Q: The target is a bacterial protein containing a sporulation initiation factor Spo0A C-terminal domain, and the binder is a nanobody.

Target: MLGLKKRDIKRALKYGAKAGGSSYADVRADIESMIDKAMNNTDPEVQANYKRYFGNKRPTPEEYIYTITKKIKF

Starting design: EVQLVESGGGLVQPGRSLTLSCAASGFRVLLFPVGWYRQAPGKQRELVAAIRFEKENYADSVKGRFTISRDNAKNSIYLQMNSLRPEDTALYYCAAHIMEFLKLEDYWGQGTQVTVSS

Modelled complex:
């Protein structure tokens, strides 16, 4: 893990959106769309991953990004 | 559709500088790790520099000489390469590591050639 805290994700998204000329609401809406696509995906692998990461719950945009960020290594 | 398009490569003399650009589409560069890899003939592709949120990561061989940056408005990333050496000669790729549909997907550009030679 990159040592990121959930609070740090919110701050980074908020400032990054402003720097990019987008509102934070627009960035959050894009993340909400990604959550919807994952949650409603018919692919069994995606459904299994969703349940593994979030159970039967819907994460906030910040929780979603925090969770997936921990899974990306490079 | 995710696309990454590199530009800015060329032939330069040792000690000179170049800036590489990568224009991204189909995702926000703010949300995912993006970076630069390079591959010299006969060698494996290696990470050069990456950026995730406000954190930057560099290969030891380029620390202090190369700087990665992100422009969220242009949805682009850049690599400023200073003090270039012949061993920096390689095909440089822009890459994004995206968790789409909760599956990790890696996307790559076509690459831009950097040649450092007298």
């Amino acid at each position: 893990m990159l040592g990121l805290k959930k609070r740090d994700i919110k701050r980074a998204l908020k400032y990054g959106a402003k720097a990019g000329g987008s509102s934070y609401a627009d960035v959050r809406a894009d993340i909400e769309s990604m959550i919807d696509k994952a949650m409603n995906n018919t692919d069994p692998e995606v459904q299994a991953n969703y349940k593994r990461y979030f159970g039967n719950k819907r994460p906030t945009p910040e929780e979603y990004i925090y969770t997936i960020t921990k899974k990306i290594k490079f | 559709e995710v696309q990454l398009v590199e530009s800015g490569g060329g032939l330069v003399q040792p000690g000179r500088s170049l800036t590489l650009s990568c224009a991204a589409s189909g995702f926000r560069v703010l949300l995912f790790p993006v970076g630069w890899y390079r591959q010299a003939p006969g060698k494996q592709r290696e990470l050069v520099a990456a950026i995730r949120f406000e954190k930057e990561n560099y290969a030891d061989s380029v620390k202090g000489r190369f700087t990665i940056s992100r422009d969220n408005a242009k949805n682009s990333i850049y690599l400023q390469m200073n003090s270039l050496r012949p061993e920096d000669t390689a095909l440089y790729y822009c890459a994004a590591h995206i968790m789409e549909f909760l599956k990790l997907e890696d996307y790559w550009g076509q690459g831009t050639q950097v040649t450092v030679s007298s």

How does this design sit?

A: CDR1 lies against target residues including Leu13, Asp30 and Met34. CDR2 reaches the target's Ala12, Thr69 and Phe74, while CDR3 sets binder Leu102 among several aromatic rings. Numbering is sequential along each chain, with no antibody scheme. None of these binders was made or assayed; structures and outcomes alike are computed.

Q: What does L30V do?

A: Binder Leu30 rests on target Leu13 and Gly16. Predicted affinity is lower, so the start remains the running best. Valine keeps only the glycine contact, probably because it is too short to span both.

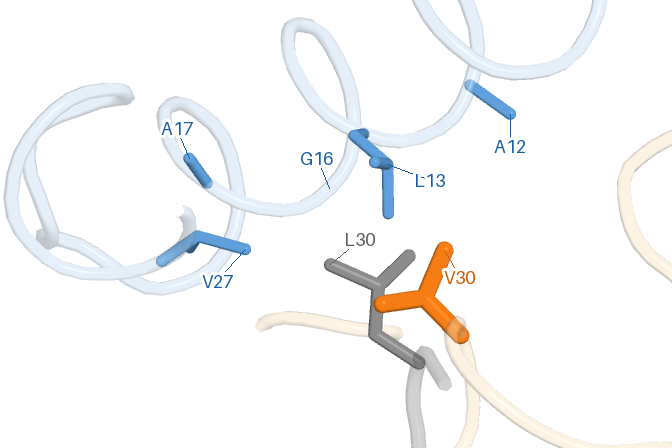
L30V near target Leu13 and Gly16, with the old side chain gray, the new one orange and target residues blue. These views use one predicted model apiece and draw its polar contacts as dashes; the discussion ignores those that don't recur across predictions.

Q: What about P33H with F101G?

A: Binder Pro33 touches target Ile72 and Phe74, and binder Phe101 meets target Lys37 and Val46. This mutant comes out behind in the prediction. Histidine loses the isoleucine contact and glycine only grazes the target; either loss could be responsible.

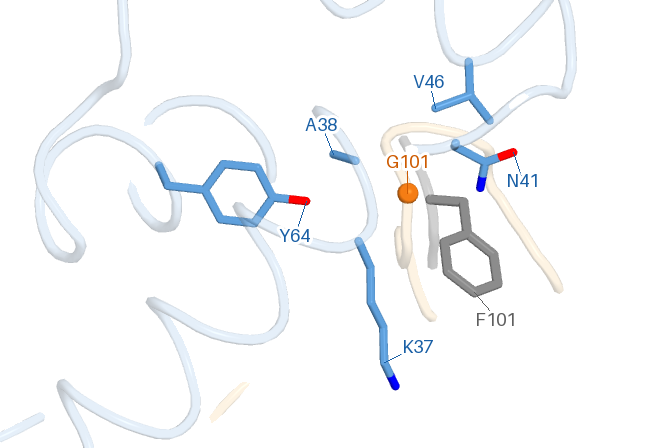
F101G beside target Lys37 and Val46.

Q: And F53L?

A: Binder Phe53 sits among target Leu4, Ile9, Ala12, Leu13, Ile65 and Thr69. Computed binding goes up, making this the running best. Leucine touches only the alanine, but neighboring binder Glu54 gains a salt bridge to target Arg11 and contact with Ala12. The smaller side chain may let the loop settle more favorably.

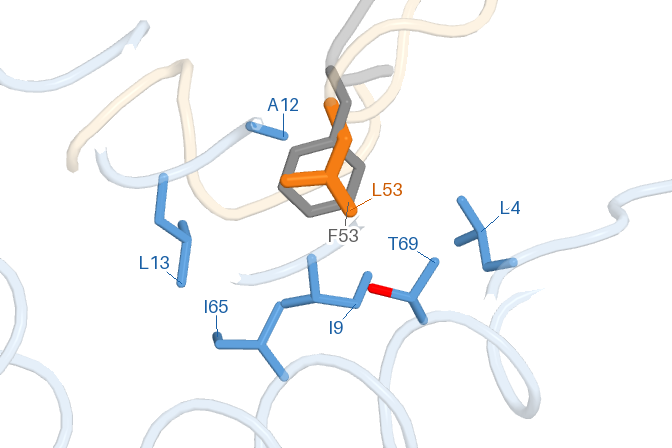
F53L among target Ile9, Ala12 and Thr69.

Q: How do L30M and L31Y fare together?

A: Binder Leu30 contacts target Leu13 and Gly16, and binder Leu31 touches target Ile31. The mutant is expected to be a weaker binder. Methionine trades target Leu13 for Val27. Tyrosine hydrogen-bonds to target Asp30, while binder Arg28 loses target Ser22 and Val27, suggesting that the new side chains crowd it.

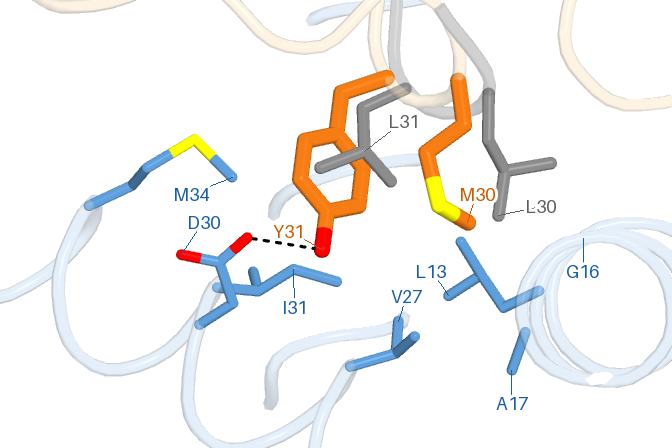
L31Y and L30M near target Leu13, Val27 and Asp30.

Q: What happens with F32Y and N57K?

A: Binder Phe32 lies against target Met34 and Ile68, while binder Asn57 just brushes target Phe74. The pair is predicted to diminish binding. Lysine settles against that phenylalanine, and tyrosine exchanges target Met34 for Ile72. A hydroxyl may suit this greasy patch poorly, though neither mutation is isolated.

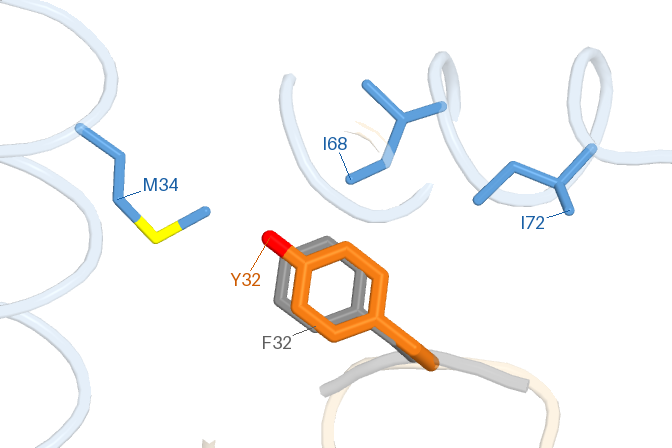
F32Y with target Met34, Ile68 and Ile72.

Q: What about K103I?

A: Binder Lys103 forms a salt bridge with target Asp43 and leans on Glu45 and Val46. Predicted affinity is about the same, and the mutation is not kept. Isoleucine preserves the packing without the charge, so the bridge seems to add little.

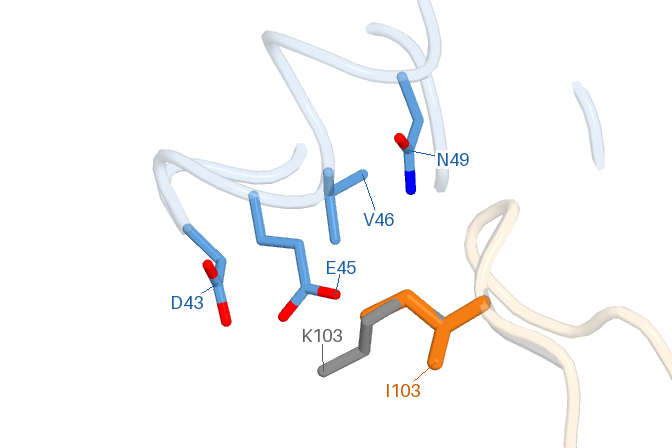
K103I near target Asp43, Glu45 and Val46.

Q: And P33L with L102S?

A: Binder Pro33 meets target Ile72 and Phe74; binder Leu102 nestles among target Ala38, Asn49, Tyr50, Tyr53, Phe54 and Tyr64. Computed binding goes down. The new leucine keeps proline's partners, but serine retains only target Asn49, including the backbone hydrogen bond. Emptying the aromatic pocket is the likelier cost.

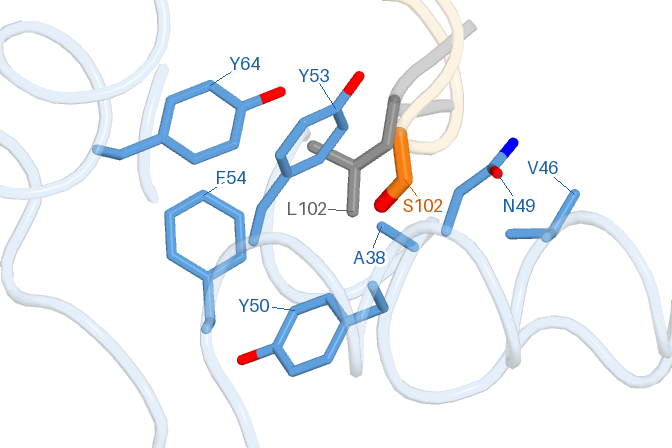
L102S among target Asn49, Tyr50, Tyr53, Phe54 and Tyr64.

Q: What does P33S do?

A: It replaces the proline on target Ile72 and Phe74, and the mutant comes out behind in the prediction. Serine hardly reaches either residue, which suggests that this position needs nonpolar contact with the target's tail.

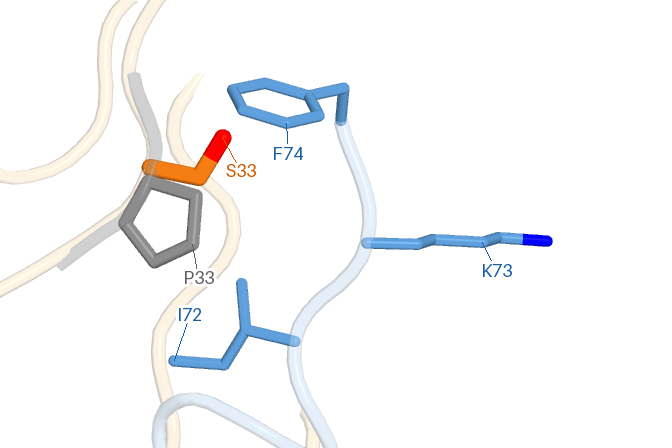
P33S beside target Ile72, Lys73 and Phe74.

Q: How about R28N with F101W?

A: Binder Arg28 hydrogen-bonds to target Ser22, touches Val27 and forms a salt bridge with Asp30. Binder Phe101 rests on target Lys37 and Val46. Predicted affinity is much lower. Tryptophan keeps both partners, whereas asparagine has no stable contact, pointing to the lost arginine as the probable cause.

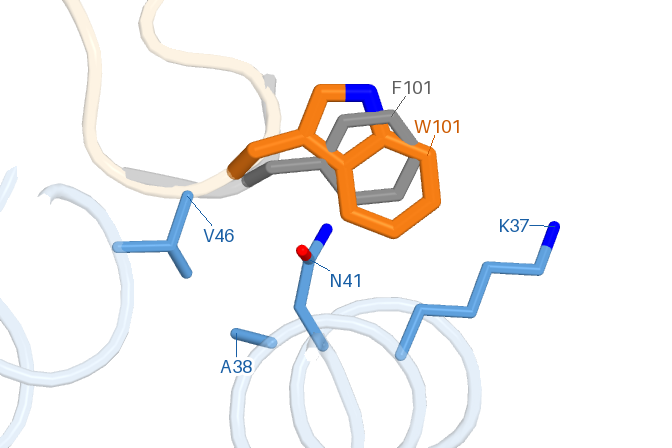
F101W near target Lys37 and Val46.

Q: And P33F with H97M?

A: Binder Pro33 and His97 both touch target Phe74, and the proline also meets Ile72. Computed binding drops sharply. Both new side chains contact both target residues, but binder Phe32, Arg52 and Glu54 each lose an interaction. Extra bulk here may disturb the surrounding fit.

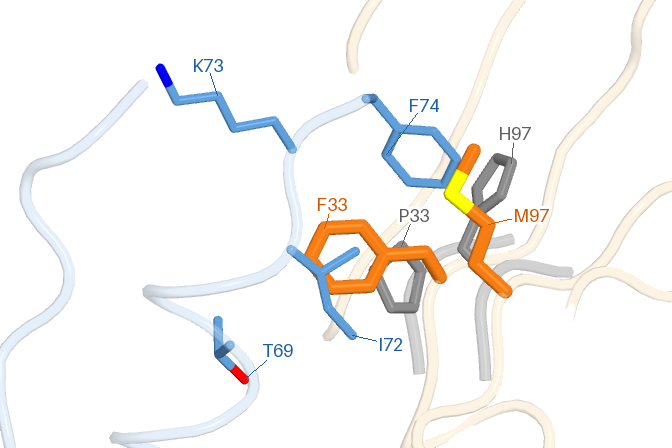
P33F and H97M beside target Ile72 and Phe74.

Q: What comes of R28H with P33I?

A: Binder Arg28 engages target Ser22, Val27 and Asp30, and binder Pro33 meets target Ile72 and Phe74. This is expected to be a far weaker binder. The mutant cannot be reliably placed on the target, so contacts cannot explain the result.

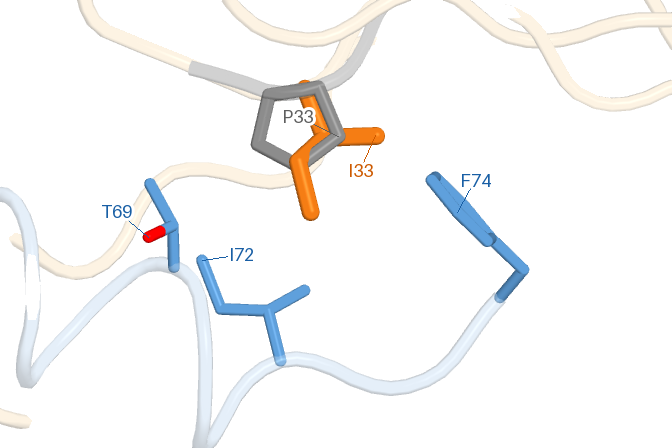
P33I with target Thr69, Ile72 and Phe74.

Q: What does L31Y do alone?

A: Binder Leu31 touches just target Ile31. The mutation is predicted to diminish binding. Tyrosine reaches more of the target and hydrogen-bonds to its Asp30, yet binder Arg28 again loses target Ser22 and Val27, and binder Asn72 loses its bond to the target's Gly16 backbone. The added contacts apparently fail to repay those displaced.

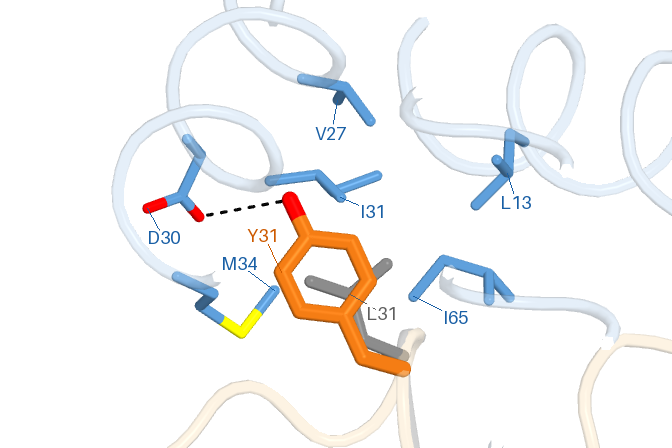
L31Y among target Val27, Asp30, Ile31 and Met34.

Q: And F101G alone?

A: Binder Phe101 covers target Lys37 and Val46. Computed binding is essentially unchanged, and the running best still carries only F53L. Glycine merely skims the valine, so the ring seems dispensable. That casts suspicion on P33H in the earlier pair, although the background differs.

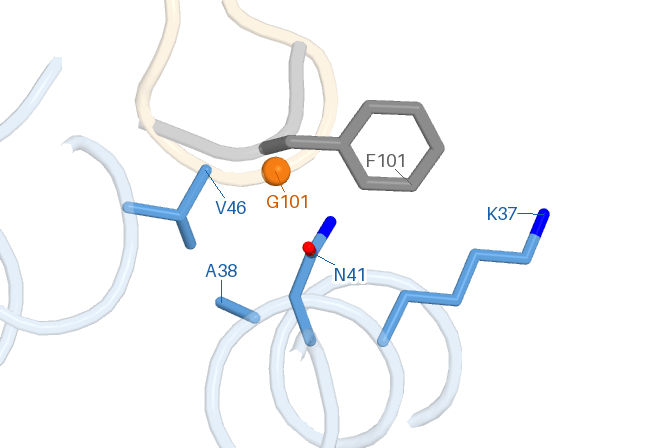
F101G near target Lys37, Asn41 and Val46.

Q: What about R52Q with F101L?

A: Binder Arg52 touches target Leu2, Thr69 and Phe74 and hydrogen-bonds to the backbone of Thr69 and Ile72. Binder Phe101 sits on target Lys37 and Val46. The mutant comes out ahead in the prediction, and both mutations join the running best. Leucine keeps the ring's partners, while glutamine makes only glancing contact. These contacts do not explain the gain, and neither mutation can take sole credit.

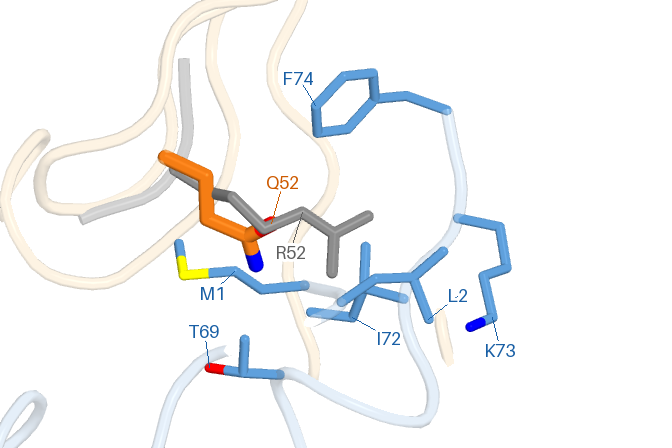
R52Q near target Leu2, Thr69, Ile72 and Phe74.

Q: How do F32S and L53Y fare?

A: Binder Phe32 contacts target Met34 and Ile68, and binder Leu53 touches target Ala12. Predicted affinity is far lower. Serine makes no lasting contact, while tyrosine fills much of the original phenylalanine's site and hydrogen-bonds to target Thr69. Losing hydrophobic packing at 32 and restoring bulk at 53 could both contribute.

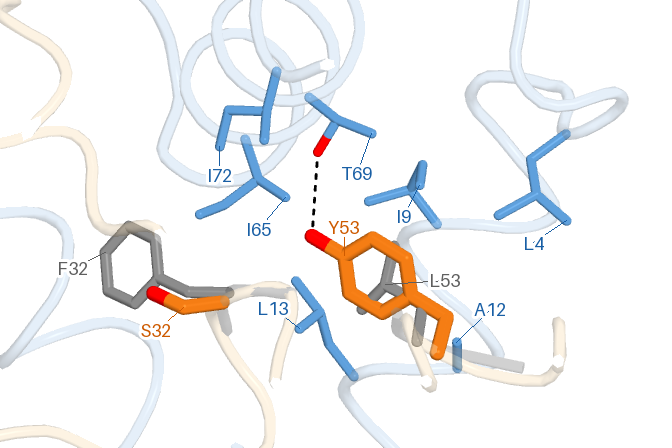
L53Y and F32S with target Ala12, Ile65, Thr69 and Ile72.

Q: And R28H with L104T?

A: Binder Arg28 holds target Ser22, Val27 and Asp30; binder Leu104 touches target Ile72. The pair is predicted to diminish binding greatly. Histidine manages only a hydrogen bond to the aspartate, and threonine has no consistent partner. The missing salt bridge and nonpolar contact may each matter.

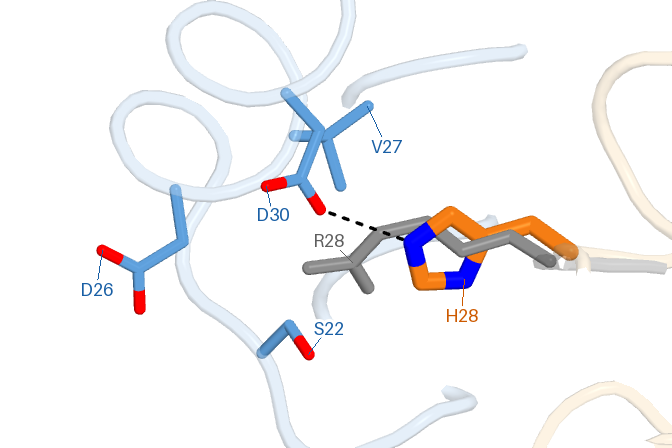
R28H near target Ser22, Val27 and Asp30.

Q: What happens with L30M and P33L?

A: Binder Leu30 lies on target Leu13 and Gly16, and binder Pro33 on target Ile72 and Phe74. Together the mutations are predicted to boost binding, and both are carried forward. The old partners remain, with methionine adding target Ala17 and Val27, and leucine adding Lys73. Binder Gln52 also gains a hydrogen bond to the target's Thr69 backbone. Longer, flexible nonpolar chains plausibly fill these surfaces better, so their earlier setbacks may reflect the accompanying L31Y and L102S.

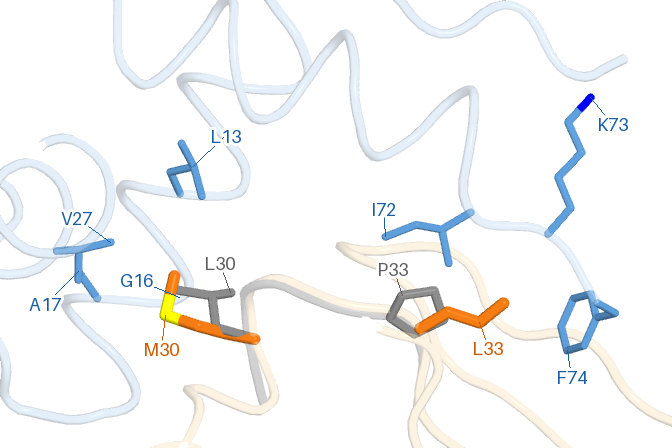
L30M and P33L with target Ala17, Val27, Lys73 and Phe74.

Q: How about R28Y with L101D?

A: Binder Arg28 still engages target Ser22, Val27 and Asp30, and binder Leu101 meets target Lys37 and Val46. This mutant falls far behind in the prediction. Aspartate gains a salt bridge to target Lys37 and a hydrogen bond to Asn41, but tyrosine keeps only target Asp30, without charge pairing. Losing arginine probably outweighs those additions.

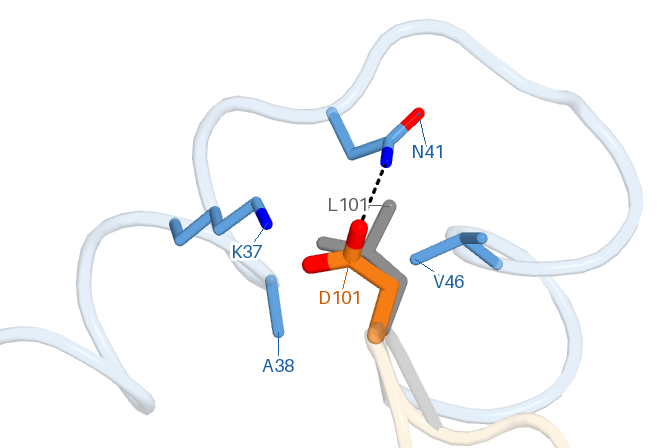
L101D beside target Lys37, Asn41 and Val46.

Q: What does L31I do?

A: Binder Leu31 rests against target Ile31. Computed binding goes down. Isoleucine keeps that contact, but binder Gln52 loses its hydrogen bond to target Thr69, and binder Leu53 loses its packing there. Branching nearer the backbone may shift how the nanobody sits.

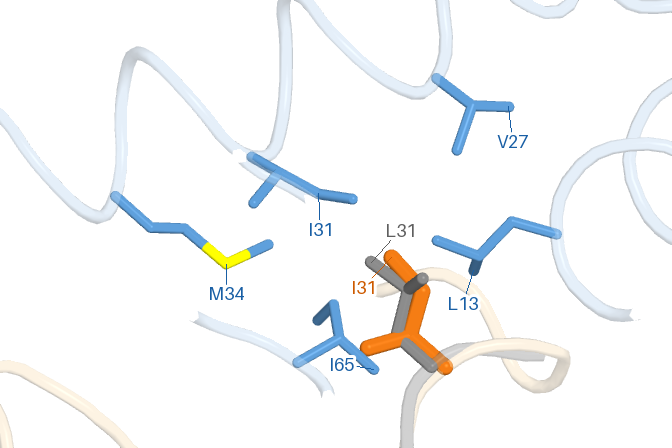
L31I among target Leu13, Ile31 and Met34.

Q: Which design is best overall?

A: The one carrying L30M, P33L, R52Q, F53L and F101L. It is expected to be a much stronger binder than the start, and its interface is modelled with confidence.

Final design: EVQLVESGGGLVQPGRSLTLSCAASGFRVMLFLVGWYRQAPGKQRELVAAIQLEKENYADSVKGRFTISRDNAKNSIYLQMNSLRPEDTALYYCAAHIMELLKLEDYWGQGTQVTVSS

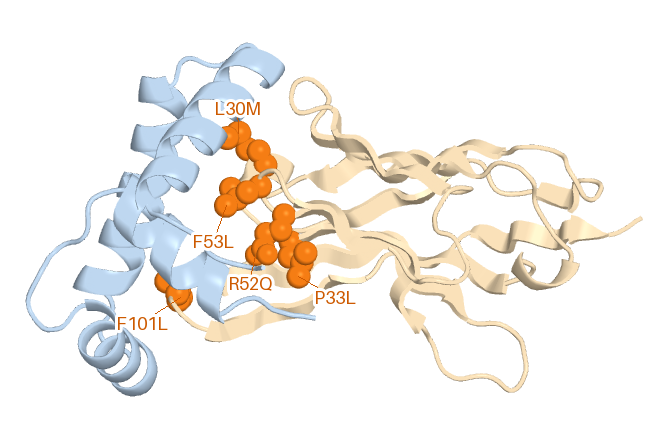
The final complex, with the target pale blue, the binder pale orange and the mutated side chains as orange spheres.

Q: What does this target want from a binder?

A: The predictions favor a broad nonpolar interface with a long, positive side chain, binder Arg28, facing target Asp30. Every mutant replacing it has much lower predicted affinity, though each carries a second mutation. Paired mutations likewise suggest keeping binder Leu102 in the aromatic pocket, Phe32 against target Met34 and Ile68, and perhaps binder Leu104 against target Ile72.

Elsewhere on the binder, the predictions favor leucine at 31 and 53, methionine at 30 together with leucine at 33, and glutamine at 52 together with leucine at 101. The ring at 101 and the charge at 103 appear optional.

They argue against valine at 30, tyrosine or isoleucine at 31, small polar residues at 32, 33 or 102, and probably aromatic rings at 33 or 53. A side chain that touches more of this target can still lower predicted affinity, so each mutation is best judged along with what its neighbors gain or lose.